# A nanobody against a Salvia hispanica protein, swap by swap

The starting design was a 126-residue nanobody (VHH) whose CDR2 and CDR3 loops rested on a mostly helical surface of its target, rosmarinate synthase-like isoform X1 from Salvia hispanica.

Target sequence: MKTRVIESTMVKPMEETPSGCVWLSNIDLVLPETHHTRCIYFYRCDGGASFFDTAALKAALSRTLVEFYPYAGRLRRDDNGRIEINCNGEGVSFVEVECDGALDDLGDFCIPRPDLSLAPTVDYSKGISTFLPFLVKLTRFKCSGATLGFAGEHHTTDGISGNNFINTWSAIARGLTTVPPASC

Starting nanobody: QVQLVESGGGLVQAGGSLRLSCAVSGRTSRIATLGWFRQAPGKEREFVATILWRIGLALYADSVKGRFTISRDTAKNMVFLQMNSLKIEDTALYYCAVSEKPFYYPGVSPEDVDYWGQGTQVTVSS

Modelled complex:
């Protein structure tokens, strides 16, 4: 399968957020120093435009980041070498790609796939301050299928629950916002 | 360093309504989630409702969904719980709760709460 990048965006909180550094919990400090946990969600949806509309997904993400603002920050080390998040509002990477294959061409999802091209790529070569705490990749397939891949830095997603973040974003994207439904 | 004061509890007949209030004071800059928990006699403290402080997104326990509404007023540092269609099983001590972490997940544990109020009693009679 071949992919083409449609758009790459740094999604920032839609409102000003608290600044400063956030220390992680003690359990987060005993984990390996650097890696990203990856997760891929597969959608065979019938083309429901509101959930897979890129502008709507980004708007929902931008609103979610107002409460989950450490996710929009950057990692650093304090004076003692401990990892913390500098809550500077620089944003979350959001990349939209299209794939020339159908979602069903990925085969049976019961077998682990070593191909992580559906998840965001993280460059570890330029130091901890360049690691984004959270990255998103939306892949669009033929037949209206899509995948939503995430990479979350484990200190960030363990200290500030990644499940809570994804659930909040999903709820807002599905129209649990202040925006009226189109059919009213 | 966050203080929570609940009010609005009392005795009410089944099918009736009450509105609980929680005044939040002290160092509030890191508040992320506010909510209500309740504890009936002989039971564990259980999640009722939460609201994300800054974006106002709410979550409810299944047992109260459609009957209870959580809201907040960020200008007044207040959190409210409107309780309608009250049932005898809603009888409990209701606690205001604050976490410095954002939670949007059913079954939030009491261990995830950073600050508790003293509680206000709600008693529903037949």
């Amino acid at each position: 399968m071949k992919t083409r990048v449609i758009e790459s965006t740094m999604v920032k909180p839609m409102e000003e957020t608290p600044s400063g550094c956030v220390w992680l919990s003690n359990i987060d400090l005993v984990l390996p120093e650097t890696h990203h946990t990856r997760c891929i969600y597969f959608y065979r949806c019938d083309g429901g435009a509101s959930f897979f509309d890129t502008a709507a997904l980004k708007a929902a993400l931008s609103r979610t980041l107002v409460e989950f603002y450490p996710y929009a920050g950057r990692l650093r080390r304090d004076d003692n070498g401990r990892i913390e998040i500098n809550c500077n509002g620089e944003g979350v990477s959001f990349v939209e790609v299209e794939c020339d294959g159908a979602l069903d061409d990925l085969g049976d999802f019961c077998i682990p796939r070593p191909d992580l091209s559906l998840a965001p790529t993280v460059d570890y070569s330029k130091g901890i301050s360049t690691f984004l705490p959270f990255l998103v990749k939306l892949t669009r397939f033929k037949c209206s299928g899509a995948t939503l891949g995430f990479a979350g830095e484990h200190h960030t997603t363990d200290g500030i629950s990644g499940n809570n973040f994804i659930n909040t974003w999903s709820a807002i994207a599905r129209g649990l916002t202040t925006v009226p439904p189109a059919s009213c | 360093q966050v203080q929570l004061v609940e009010s609005g509890g009392g005795l009410v007949q089944a099918g009736g309504s009450l509105r609980l209030s929680c005044a939040v004071s002290g160092r509030t800059s890191r508040i992320a989630t506010l909510g209500w928990f309740r504890q009936a006699p002989g039971k564990e403290r259980e999640f009722v409702a939460t609201i994300l402080w800054r974006i106002g997104l709410a979550l409810y326990a299944d047992s109260v969904k459609g009957r209870f509404t959580i809201s907040r007023d960020t200008a007044k540092n207040m959190v409210f719980l409107q309780m309608n269609s009250l049932k005898i099983e809603d009888t409990a001590l209701y606690y205001c709760a604050v976490s410095e972490k954002p939670f949007y997940y059913p079954g939030v544990s009491p261990e995830d709460v950073d600050y508790w109020g003293q509680g206000t009693q709600v008693t529903v009679s037949s």

All structures and changes in binding described here were predicted, not measured. Residues are numbered sequentially along each chain, without an antibody numbering scheme, and every swap was in the nanobody.

CDR2 gathered around target E67. Nanobody L52, R54 and I55 lay against this glutamate, the backbones of W53, R54 and I55 hydrogen-bonded to it, and R54 added a salt bridge. Nearby, nanobody L57 touched target I172.

In CDR3, K101 hydrogen-bonded to the backbone of target G159, and P102 sat against target F68 and I160. Nanobody Y104 and Y105 together covered the helical face formed by target N164, N167, T168 and A171.

## CDR3 and the edge of CDR1

The first mutant combined P102S and Y104D in CDR3, and its predicted binding was much weaker than that of the starting design. The proline had met nonpolar target F68 and I160, while the tyrosine had stretched across target N167, T168 and A171. With small polar residues at both positions, the nanobody could not be placed reliably. Lost packing was a plausible cause, but this mutant could not separate the two swaps.

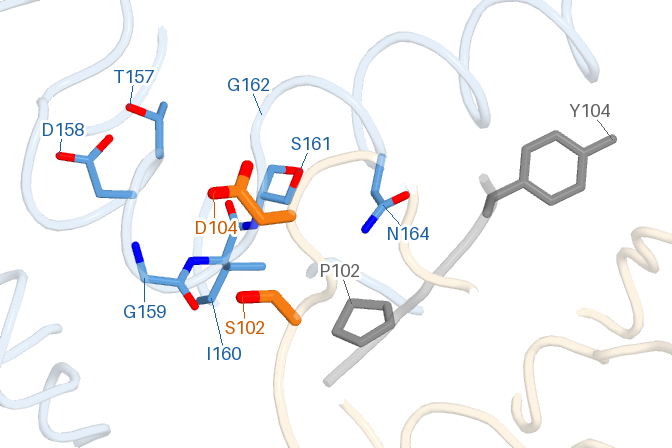
P102S and Y104D are overlaid on the earlier pose, with old side chains in gray, new ones in orange and target residues, including I160 and N164, in blue. These views use one predicted model apiece and draw its polar contacts as dashes; a bond that most other predictions lack is treated as absent in the text.

The CDR1 swap I31F had a positive predicted effect. Isoleucine had only grazed target E67, and the larger, aromatic phenylalanine did the same, so the contacts did not explain the gain. This mutant became the best design so far, and F31 was carried forward.

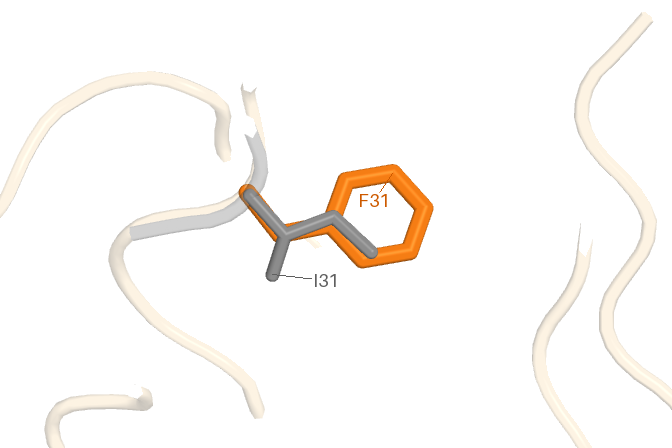
I31F is shown close up, with no target residue near enough to draw.

F103T, in CDR3, was predicted to weaken binding greatly. The phenylalanine had made only glancing contact with target N164, yet the threonine mutant had no dependable binding position. Perhaps a large nonpolar side chain supported the loop in a way that small, polar threonine could not. The swap was dropped.

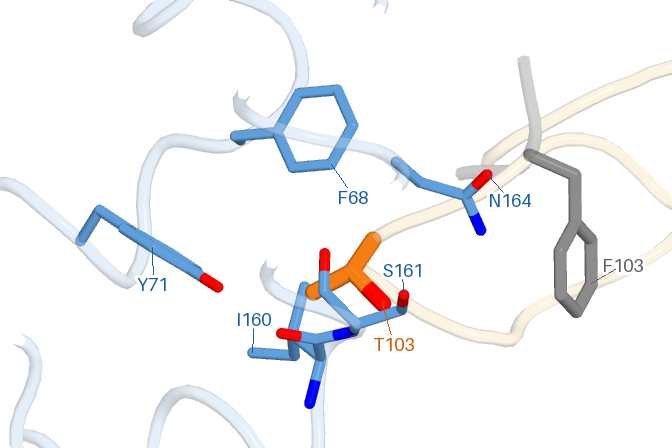
F103T is laid onto the earlier pose near target F68, I160 and N164.

## Charged residues and the CDR3 proline

Pairing R54Q in CDR2 with P102F in CDR3 gave much weaker predicted binding than the best design so far. The arginine had touched target P18, V66 and E67, and neutral glutamine could not reproduce its salt bridge. Phenylalanine, meanwhile, added bulk where proline had fitted against target F68 and I160. No convincing complex emerged, and either swap could have been responsible.

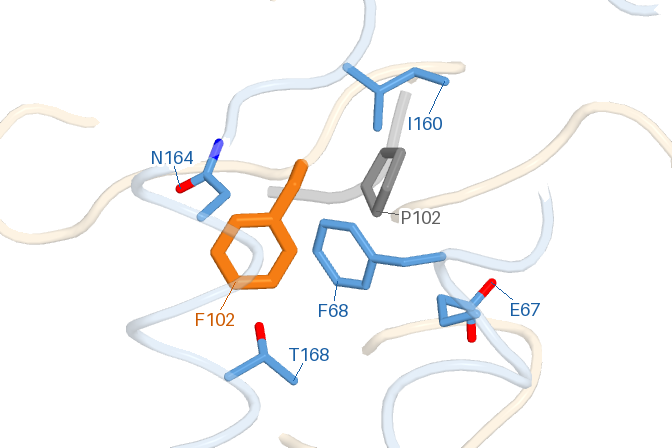
P102F is superimposed on the earlier pose beside target E67, F68, I160 and N164.

For D114K, a charge reversal in CDR3, the predicted effect was strongly negative. The aspartate had no consistent contact with the target, so the contacts could not explain why the lysine mutant's placement became uncertain. An indirect effect on loop shape or overall charge was possible. D114 stayed.

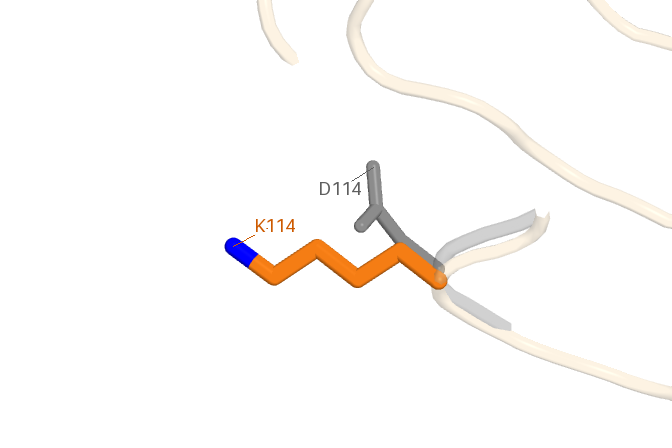
D114K is overlaid on the earlier pose, with no target residue within drawing distance.

P102F on its own was predicted to weaken binding severely. The proline's fit against target F68 and I160 gave way to a complex with no well-defined arrangement, even with the nanobody's R54 intact. Being nonpolar was evidently not enough. Proline is compact and restricts the backbone, and the loop may have needed either property.

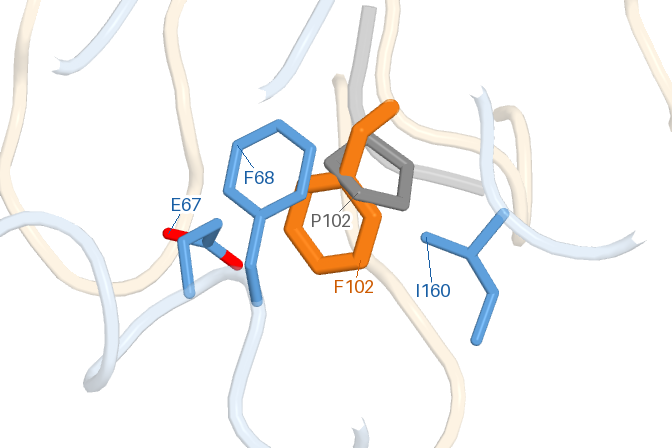
P102F is set on the earlier pose next to target E67, F68 and I160.

With the single swap R54L, predicted binding was far weaker. Arginine had offered both a long aliphatic stem, suited to lying against target P18 and V66, and a positive tip for target E67. Leucine kept nonpolar character but lacked the reach and charge, and the mutant found no reliable position. This suggested that the salt bridge mattered, although length and shape had changed too.

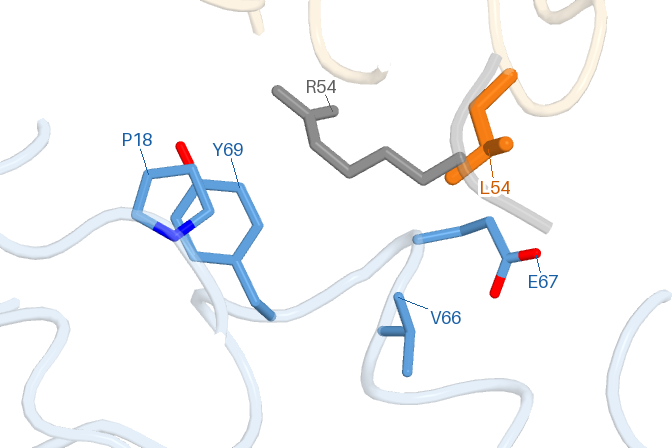
R54L is shown with target P18, V66, E67 and Y69.

## Ring side chains and their neighbors in CDR2 and CDR3

Together, W53Y in CDR2 and F103L in CDR3 were predicted to strengthen binding. Tyrosine kept the hydrogen bond to target E67, which came from the nanobody backbone and so did not require tryptophan. Leucine brushed target N164 as phenylalanine had, and unlike threonine it remained sizeable and nonpolar. Elsewhere, nanobody K101 lost its hydrogen bond to target G159. These contacts did not account for the improvement, and neither swap could be credited alone. Both joined I31F in the best design so far.

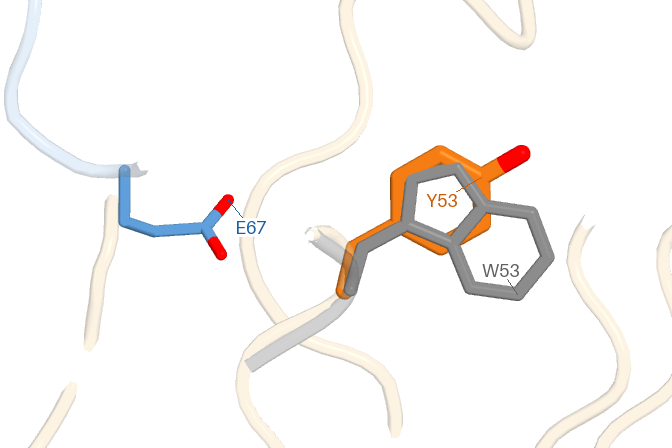
W53Y is shown beside target E67.

Y104D, now made alone, had a large negative predicted effect. In the best design so far, the tyrosine lay along target N167, T168 and A171, while its backbone hydrogen-bonded to target N164 and N167. The aspartate mutant could not be positioned with confidence. A broad ring can cover neighboring turns of a helix, whereas a short carboxylate covers little and is costly to bury, which probably explained the loss.

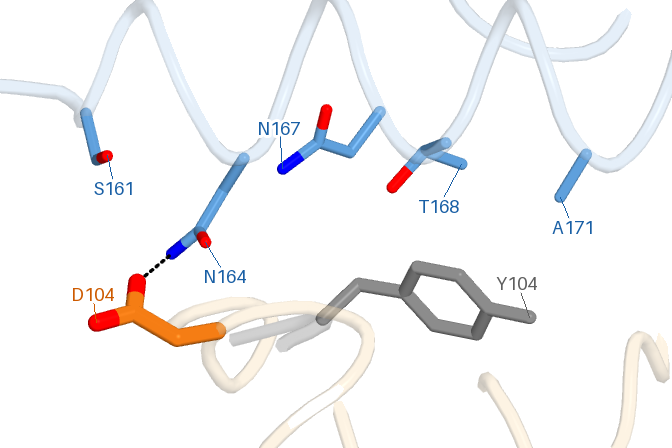
Y104D is shown with target S161, N164, N167, T168 and A171.

A mutant carrying I55L and P102F had much weaker predicted binding. The isoleucine had nestled against target R63, V66 and E67, and the proline by now made a backbone hydrogen bond to target N164 in addition to its packing. No trustworthy arrangement replaced these contacts. Because P102F had already been damaging alone, the result said little about leucine at position 55.

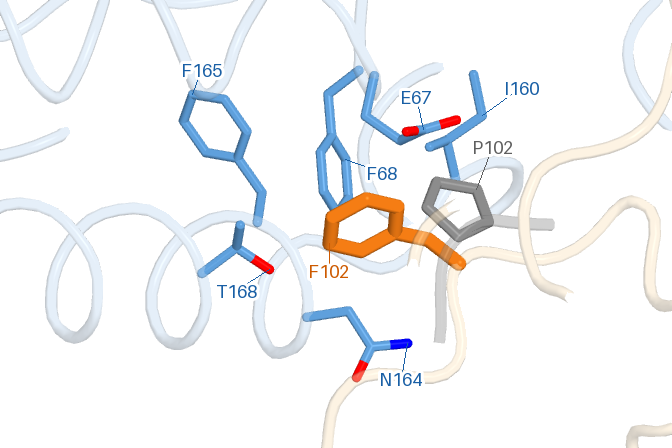
P102F is overlaid on the earlier pose among target residues including F68, I160, N164 and F165.

The predicted effect of P102Y was also strongly negative. Where proline had rested on target F68 and I160, tyrosine left the nanobody without a settled position. Its hydroxyl offered no rescue relative to phenylalanine, consistent with a site that needed a compact residue or a constrained backbone. P102 was retained.

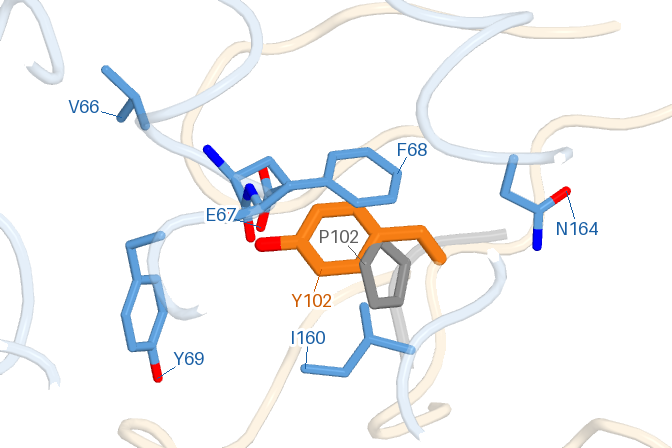
P102Y is laid onto the earlier pose near target E67, F68, Y69 and I160.

R54S combined with the reversion L103F was predicted to weaken binding sharply. Serine could supply neither the arginine's charge for target E67 nor its reach toward target P18 and V66, and the mutant's placement was unreliable. Position 103 had only skimmed target N164 and had accommodated phenylalanine before, so R54S was the likelier cause, though it was not tested alone.

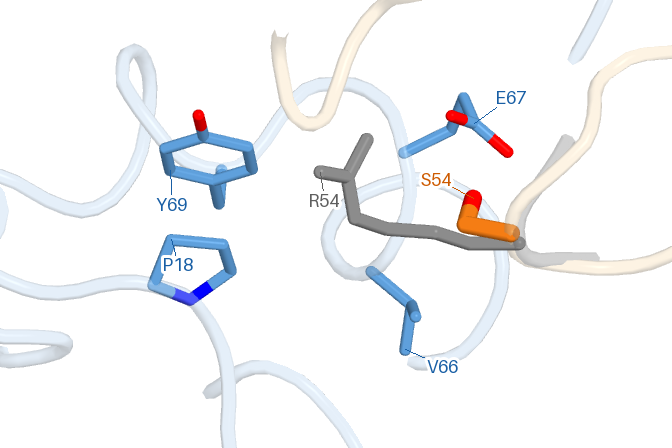
R54S is superimposed on the earlier pose with target P18, V66, E67 and Y69.

## CDR3 away from the contact surface

Predicted binding was stronger with V108I. Neither valine nor the slightly larger isoleucine made lasting contact with the target, and nanobody P102 actually lost its contact with target I160. The interface therefore offered no explanation, although the extra carbon might have improved packing within the nanobody. The swap was added to I31F, W53Y and F103L in the best design so far.

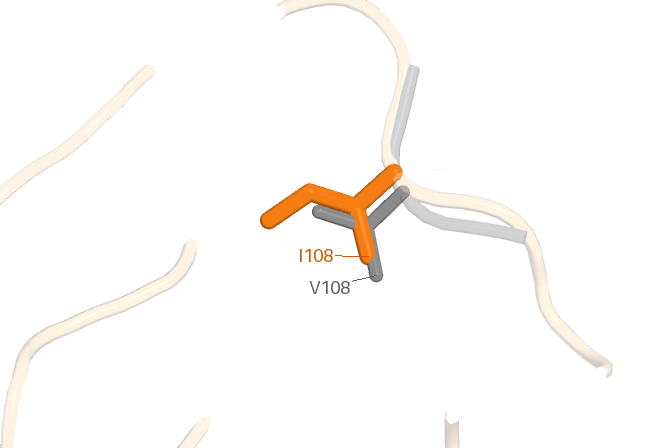
V108I is shown close up, with no target residue close enough to appear.

## Around target E67

Y53H left predicted binding essentially unchanged. Histidine preserved the backbone hydrogen bond to target E67, and nanobody R54 regained a contact with target P18 that had lapsed in the best design so far. Tryptophan, tyrosine and histidine had each supported the same bond, suggesting some freedom in the choice of ring. With no clear gain, Y53 stayed.

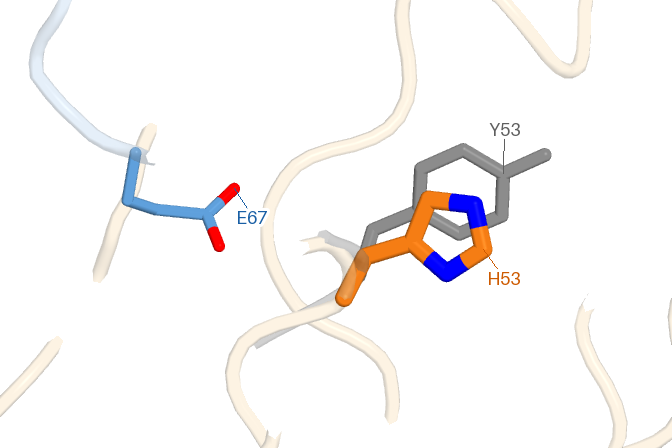
Y53H is shown next to target E67.

The adjacent swaps R54A and I55M had a strongly negative predicted effect. Both original residues had pressed against target V66 and E67, and the isoleucine had also engaged target R63. Alanine removed the charge, methionine replaced a branched side chain with a flexible one, and no reliable complex was found. The result matched the other losses of R54, but the methionine's share remained unknown.

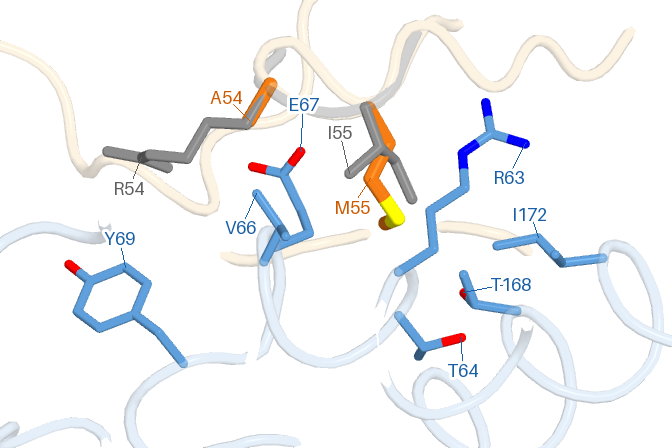
R54A and I55M are overlaid on the earlier pose near target R63, V66, E67 and I172.

The reversion Y53W, made together with L103G, was predicted to weaken binding greatly. The nanobody shifted on the target. Its residues 53, 54 and 55 all lost their backbone hydrogen bonds to target E67, and its R54 no longer lay against that residue. Nanobody W53 only grazed the glutamate, while G103 made faint contacts with target E67, F68, I160 and N164. New contacts, from nanobody R54 to target P18 and from nanobody P102 to target Y69 and P70, did not compensate. Since tryptophan had been tolerated earlier, a loop loosened by glycine was the more plausible cause, though this was not isolated. Neither swap was kept.

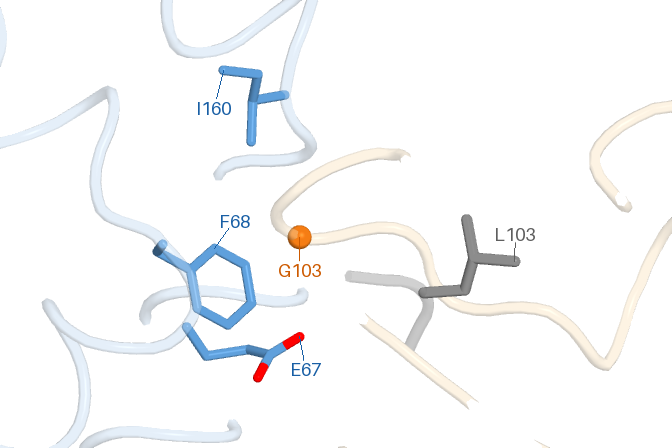
L103G is shown with the old nanobody laid onto the new pose, near target E67, F68 and I160.

## The whole interface

The best design overall carried I31F, W53Y, F103L and V108I. Its predicted binding was much stronger than that of the starting design, and its interface was modelled with confidence.

Final nanobody: QVQLVESGGGLVQAGGSLRLSCAVSGRTSRFATLGWFRQAPGKEREFVATILYRIGLALYADSVKGRFTISRDTAKNMVFLQMNSLKIEDTALYYCAVSEKPLYYPGISPEDVDYWGQGTQVTVSS

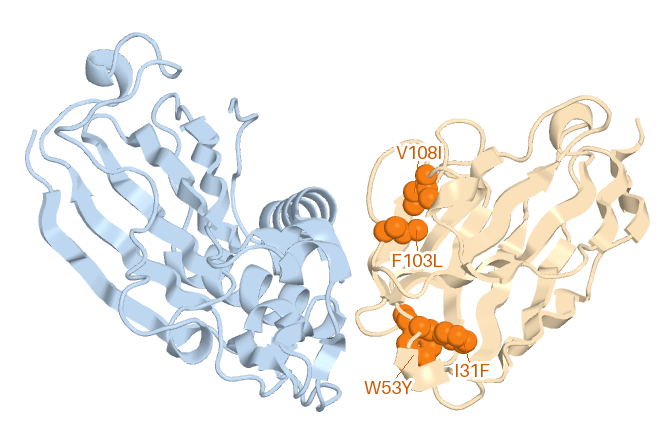
The final complex is shown with the target in pale blue, the nanobody in pale orange and the side chains that differ from the start as orange spheres.

The predictions favored a binder that held this target with two loops. In CDR2, they favored a backbone at positions 53 to 55 arranged to hydrogen-bond to target E67, with a long, positive arginine at 54. Nonpolar L52 and I55 flanked it, though neither was tested alone, and position 53 accepted several aromatic rings. In CDR3, they favored compact proline at 102 against target F68, and a broad tyrosine at 104 across target N167, T168 and A171.

The predicted gains came from side chains with little direct contact: phenylalanine at 31, isoleucine at 108, and tyrosine at 53 paired with leucine at 103. The predictions argued against replacing R54, putting an aromatic ring at 102 or putting aspartate at 104. They also disfavored threonine, and probably glycine, at 103, as well as lysine in place of D114, so a position with little target contact was not necessarily free to change.